# Side-chain replacements in a minibinder against a cyanobacterial nucleotidyltransferase domain-containing protein

The target was a nucleotidyltransferase domain-containing protein from Cyanophyceae.

Target sequence: MTSSLPLVDLSSRLPQVRLLVLFGSRAKGTATEGSDWDLGVGLSDPDLDGWSLLALAVPLAEVLGIQSEQIDLVNLDRCSPLLGFAMATEGMPLYEEIPGLFHCFQVKAAKVYADTAKLRQAQEQYIARMLKQLKQ

Starting minibinder: MSIDFELLYKYVDEVAEFYKEAKKEGNPKKAILIRTKFVKKMFRLKREFEGTEYGNVFDKMFERFLEKLLKA

All structures and binding outcomes described here were computational predictions, not experimental measurements.

## 1. Tyr11Asp

The first step replaced Tyr11 in helix 1 of the starting binder, which served as the template, with aspartate. Predicted affinity fell sharply. The tyrosine had rested against Leu54, Ala57, Val58 and Ser68 of the target, a mostly nonpolar patch well suited to an aromatic ring. The variant could not be placed reliably on the target. Aspartate probably both left this patch uncovered and introduced a charge that was costly to shield from water.

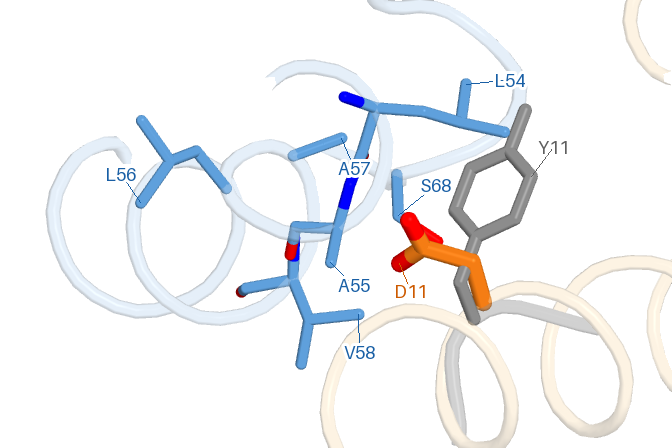
Tyr11Asp, overlaid on the template's pose near target Leu54, Ala57, Val58 and Ser68, with the old side chain in gray, the new one in orange and the target's residues in blue. Each close-up shows one of several predicted models, with close polar atoms joined by dashes; only those that persist from model to model count as bonds in the text.

## 2. Leu7Phe

With phenylalanine in place of Leu7, also in helix 1, the binder was much less likely to bind, by the model. Leucine had fitted against the target's Ala55, Val58 and Pro59, whereas the variant had no dependable binding geometry. Both side chains are hydrophobic, so shape was the likelier problem: a broad, rigid ring may not have fitted where a branched aliphatic group did.

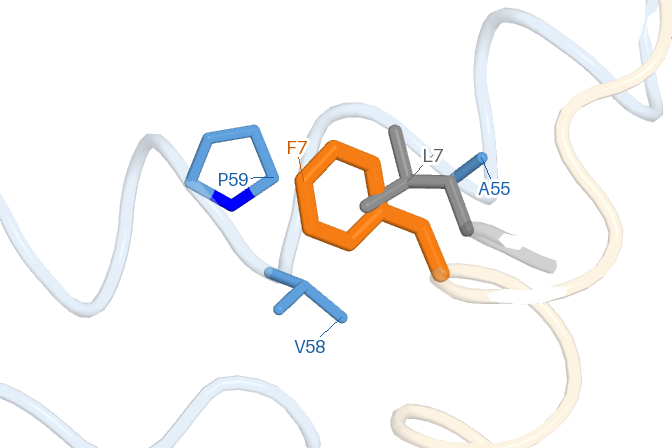
Leu7Phe beside target Ala55, Val58 and Pro59.

## 3. Met61Ser

Replacement of Met61 in helix 3 with serine was predicted to be deleterious. The long, flexible methionine had lain against the target's Trp51, which serine only grazed. Elsewhere, the binder's Ile34 lost contact with target Glu69. A short polar side chain presumably left the indole ring less well enclosed, and the template kept its methionine.

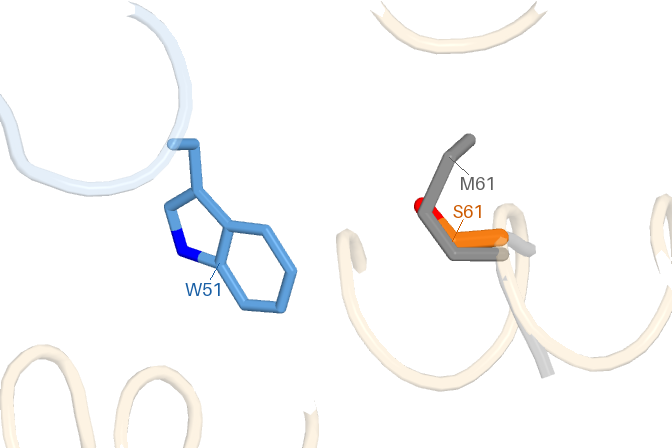
Met61Ser beside target Trp51.

## 4. Glu14Lys and Val15Leu

Two neighbors in helix 1 changed together, Glu14 to lysine and Val15 to leucine, and predicted affinity dropped steeply. In the template, Glu14 had touched target Val58 and formed a hydrogen bond with Ser68, while Val15 had leaned on Glu69. The model gave no trustworthy arrangement for the new complex. Lysine cannot accept a hydrogen bond as a carboxylate does, and leucine needs more room than valine, but the effects of the two could not be separated.

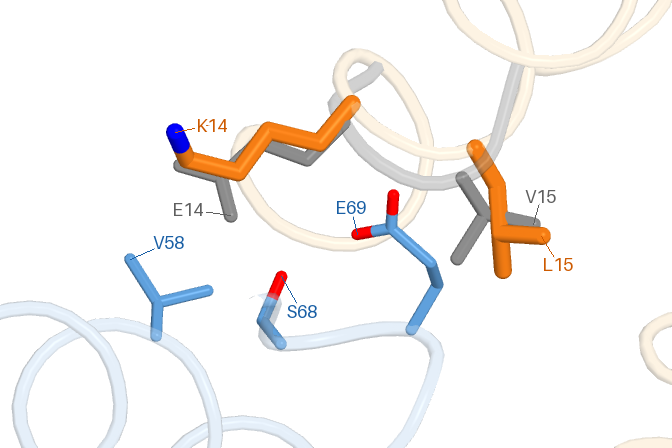
Glu14Lys and Val15Leu with target Val58, Ser68 and Glu69.

## 5. Lys10Ile

Isoleucine at position 10 of helix 1 made the binder less likely to bind, by the model. Both the original lysine and the isoleucine contacted target Val58, so the contacts did not explain the decline. Lysine can lay its methylene groups against a nonpolar neighbor while keeping its charged tip in water, and a wholly hydrophobic side chain brought no predicted advantage over it.

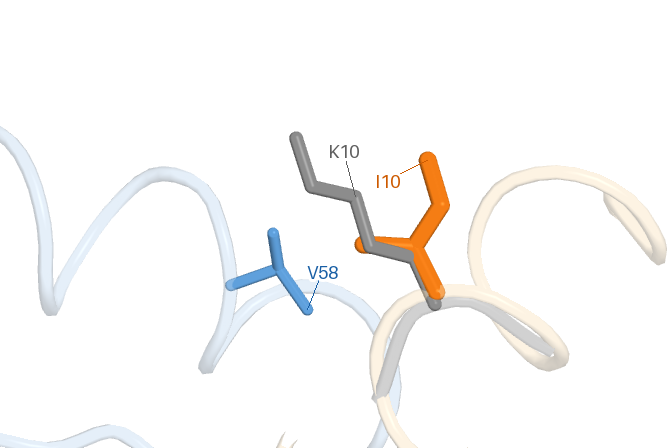
Lys10Ile beside target Val58.

## 6. Leu8His and Lys10Glu

The combination of Leu8His and Lys10Glu, both in helix 1, was predicted to be strongly deleterious. Leu8 had supplied nonpolar contact with the target's Trp51 and Ala55, and Lys10 with Val58. The position of the variant on the target was left uncertain. A polar imidazole may have been a poor substitute for leucine beside Trp51, although the charge reversal at position 10 could also have contributed.

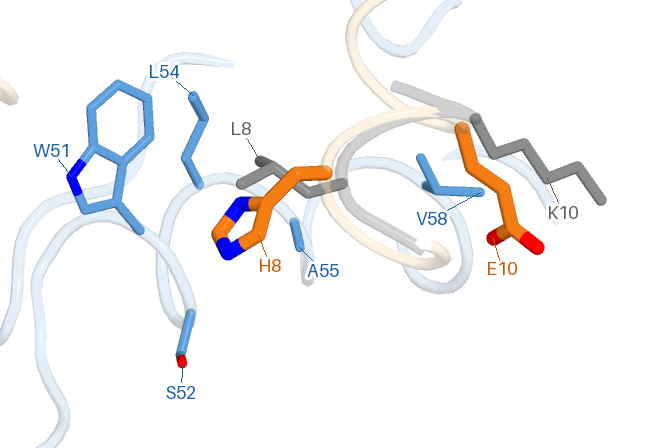
Leu8His and Lys10Glu, overlaid on the template's pose near target Trp51, Ala55 and Val58.

## 7. Ile3Leu and Tyr11Arg

This step paired Ile3Leu, in the binder's N-terminal loop, with Tyr11Arg in helix 1. By the model, binding became far less likely. Ile3 had touched target Trp51, and Tyr11 had covered the patch around Leu54, Ala57 and Val58; no reliable complex emerged without them. The arginine was the stronger suspect, because a charge at position 11 had already been poorly tolerated in step 1, but its effect was not isolated.

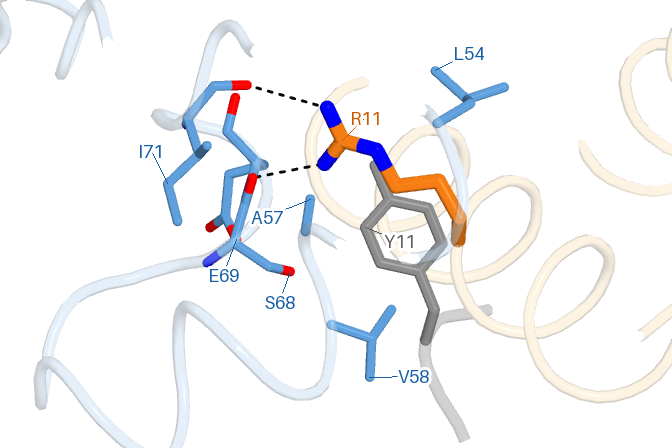
Tyr11Arg with target Leu54, Ala57, Val58, Ser68, Glu69 and Ile71.

## 8. Leu7Trp and Ile34Lys

Introducing tryptophan at position 7 in helix 1 and lysine at position 34 in helix 2 caused a large fall in predicted affinity. Leu7 had met the target's Ala55, Val58 and Pro59, and Ile34 its Glu69. Although lysine might in principle have paired with that glutamate, the variant could not be positioned with confidence. The result agreed with step 2 in suggesting that position 7 had little room for a ring, while leaving the lysine's own effect unknown.

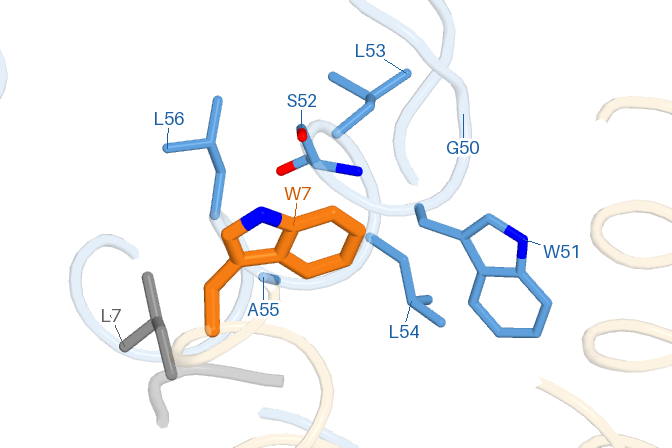
Leu7Trp, overlaid on the template's pose near target Trp51, Leu54 and Ala55.

## 9. Phe18Ala

Shortening Phe18 in helix 1 to alanine was predicted to be beneficial. The phenyl ring had contacted target Gln67 and Glu69, whereas alanine retained only the contact with Glu69. The gain was therefore not explained by any new interaction. Possibly the bulky ring had been an awkward neighbor for these polar residues, or alanine stabilized the helix. This variant became the template.

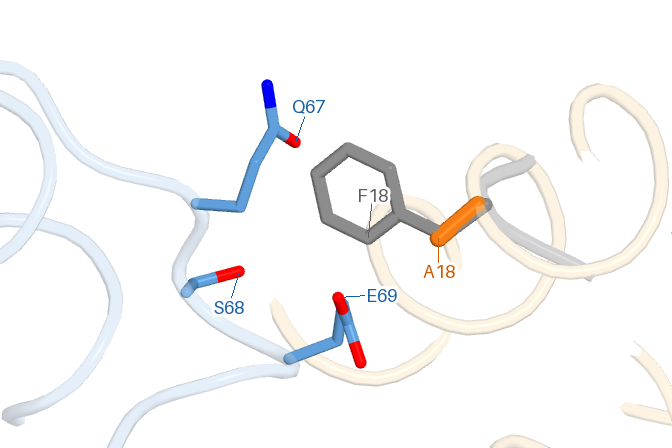
Phe18Ala beside target Gln67, Ser68 and Glu69.

## 10. Lys37Arg

Predicted affinity was essentially unchanged when arginine replaced Lys37 in helix 2. Both residues formed salt bridges with the target's Asp36 and Glu69. Lysine's hydrogen bond to the Glu69 backbone gave way to one with the backbone of target Gly34, arginine also rested against Asp36, and binder Leu8 gained contact with target Leu54. Either cation apparently satisfied this acidic site, and the template retained lysine.

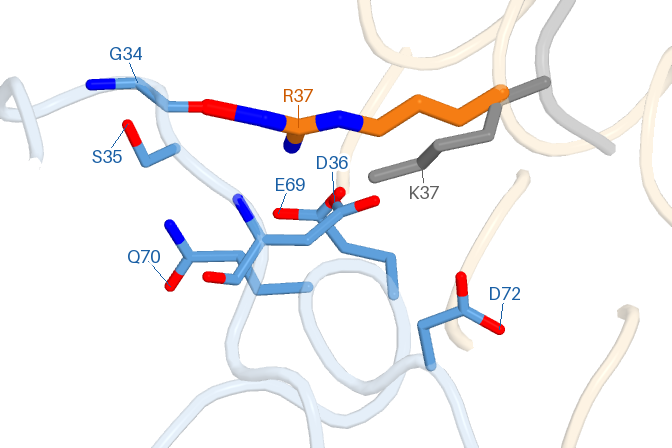
Lys37Arg with target Gly34, Asp36 and Glu69.

## 11. Phe49Leu

Predicted affinity rose when Phe49, in the loop after helix 2, was replaced with leucine. Phenylalanine had spread across the target's Asp49, Gly50 and Trp51, while leucine's contact in this model was confined to Trp51. The smaller side chain may have preserved the useful hydrophobic contact while fitting more easily beside the aspartate, though the contacts alone did not establish this. Leu49 joined Ala18 in the template.

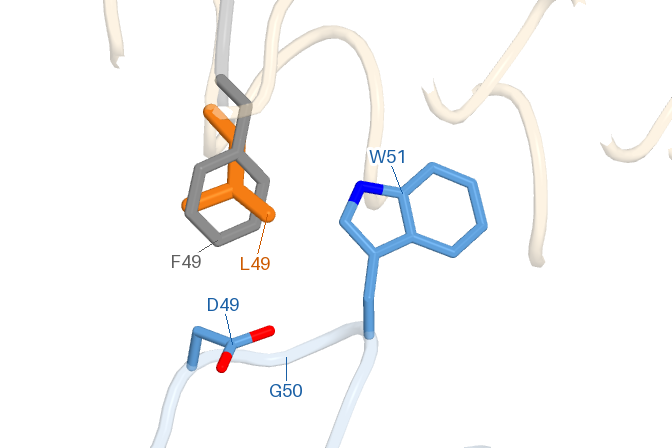
Phe49Leu beside target Asp49, Gly50 and Trp51.

## 12. Ile3Val

Ile3Val, in the N-terminal loop, was predicted to be neutral. In the current template, isoleucine made only glancing contact with target Asp49, Trp51 and Ser52, and valine did the same. Removing a methyl group from so peripheral a residue probably changed little buried surface. The replacement was not carried forward.

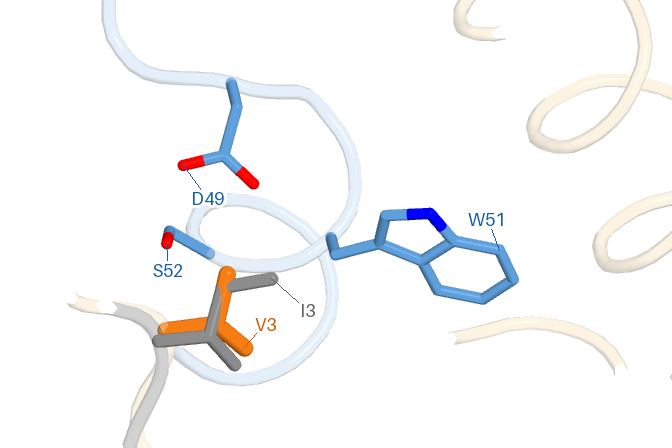
Ile3Val near target Asp49, Trp51 and Ser52.

## 13. Val15Thr

A binder with threonine in place of Val15 in helix 1 was less likely to bind, by the model. The two residues are nearly the same shape, and both lay against target Glu69, so the contacts showed no cause. One possibility was that the new hydroxyl group was partly withdrawn from water without gaining a hydrogen bond to the target. Valine was retained.

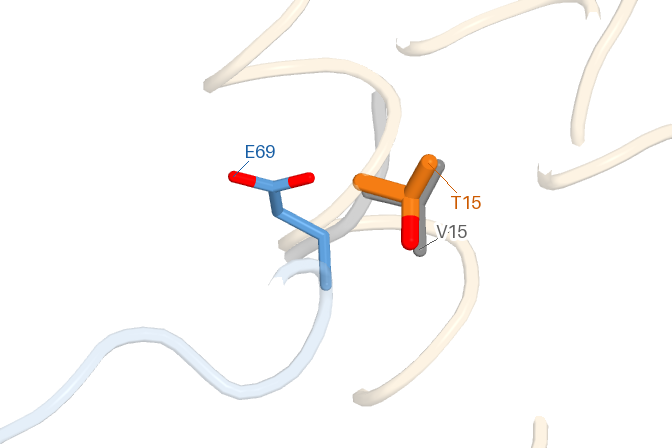
Val15Thr beside target Glu69.

## 14. Leu45Phe

Exchanging Leu45 in helix 2 for phenylalanine left predicted affinity about where it had been. Phenylalanine kept leucine's contacts with the target's Gly50, Trp51 and Leu54 and added a backbone hydrogen bond with Trp51. Binder Lys41 gained contact with Leu54, and binder Glu48 gained contact with Gly50 and a backbone hydrogen bond with Trp51. However, binder Lys37 lost its hydrogen bond to the Glu69 backbone. The site seemed to accommodate a ring through rearrangements that brought no net benefit, and the template kept leucine.

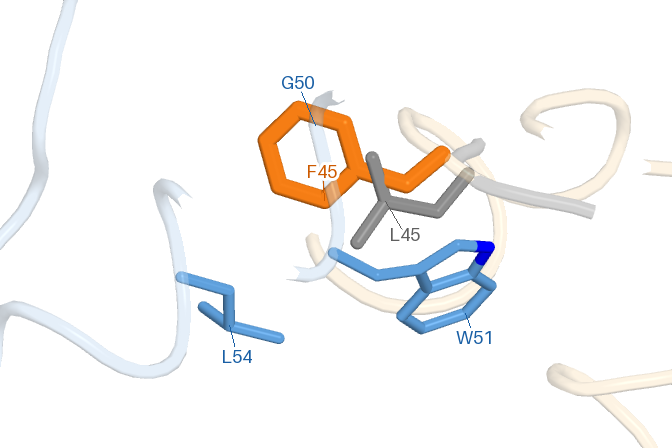
Leu45Phe with target Gly50, Trp51 and Leu54.

## 15. Lys37Ala

Truncation of Lys37 in helix 2 to alanine was predicted to be deleterious. The salt bridges to target Asp36 and Glu69 disappeared, along with the hydrogen bond to the Glu69 backbone, and alanine made no persistent contact with the target. Together with the neutral arginine replacement in step 10, this suggested that the position needed a long, positively charged side chain.

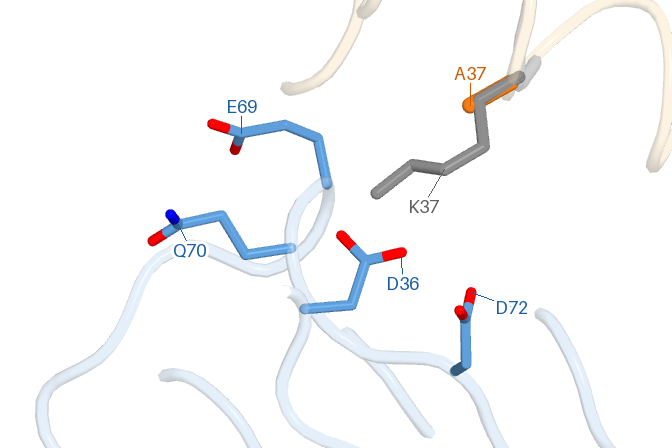
Lys37Ala near target Asp36 and Glu69.

## 16. Leu33Arg and Lys41Arg

Arginine replaced both Leu33 and Lys41 in helix 2, and the resulting binder was more likely to bind, by the model. Position 33 had no lasting contact with the target before or after. Lys41 had formed a salt bridge with target Asp72 and a hydrogen bond to the Ile71 backbone. Arg41 instead paired with Asp36 and donated hydrogen bonds to the backbones of both Glu69 and Ile71, as its broad guanidinium group allows. Binder Glu48 also gained a salt bridge with target Arg78.

The new network was a plausible source of the gain, but Arg33 might have helped through overall charge or by removing exposed hydrophobic surface. Neither was tested alone, and both entered the template.

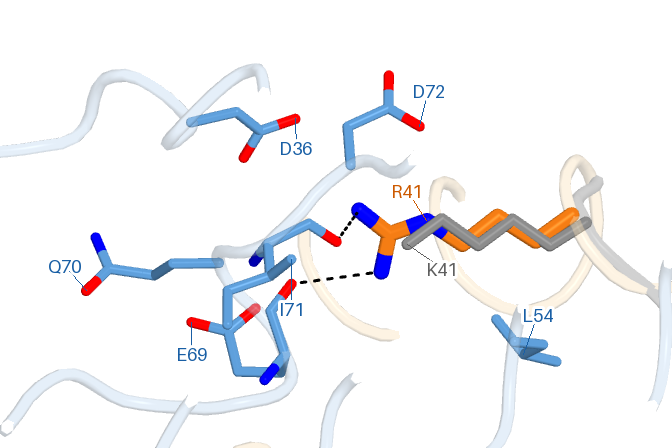
Lys41Arg with target Asp36, Glu69, Ile71 and Asp72.

## The final design and the target's preferences

The best design carried Phe18Ala, Leu33Arg, Lys41Arg and Phe49Leu. It had a confidently modelled interface and was far more likely to bind than the starting design, by the model.

Final minibinder: MSIDFELLYKYVDEVAEAYKEAKKEGNPKKAIRIRTKFVKRMFRLKRELEGTEYGNVFDKMFERFLEKLLKA

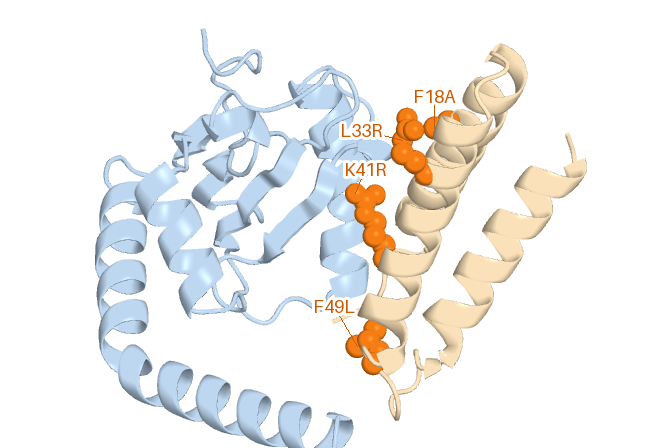
The final complex, with the target in pale blue, the binder in pale orange and the side chains that differ from the start as orange spheres.

The predictions favored a closely fitted nonpolar cover for the target's helical surface from Trp51 to Pro59. Binder Leu8, Met42, Leu45, Leu49, Val57, Phe58 and Met61 surrounded Trp51, although Met42, Val57 and Phe58 were never varied. Position 61 favored methionine over a short polar residue, position 49 favored leucine over phenylalanine, and position 45 accepted either of the last two. Further along, Leu7 and Tyr11 appeared especially important, with Lys10 and Glu14 beside them at target Val58.

At the acidic site around target Asp36 and Glu69, the predictions favored long cations: lysine or arginine at binder position 37, and arginine at 41, the latter tested only together with Arg33. Nearby, small nonpolar residues were preferred, valine at 15 and alanine at 18.

The changes to avoid, according to the predictions, were a ring at position 7, a charge at 11, isoleucine at 10, a hydroxyl at 15, and the shortening of Lys37 or Met61.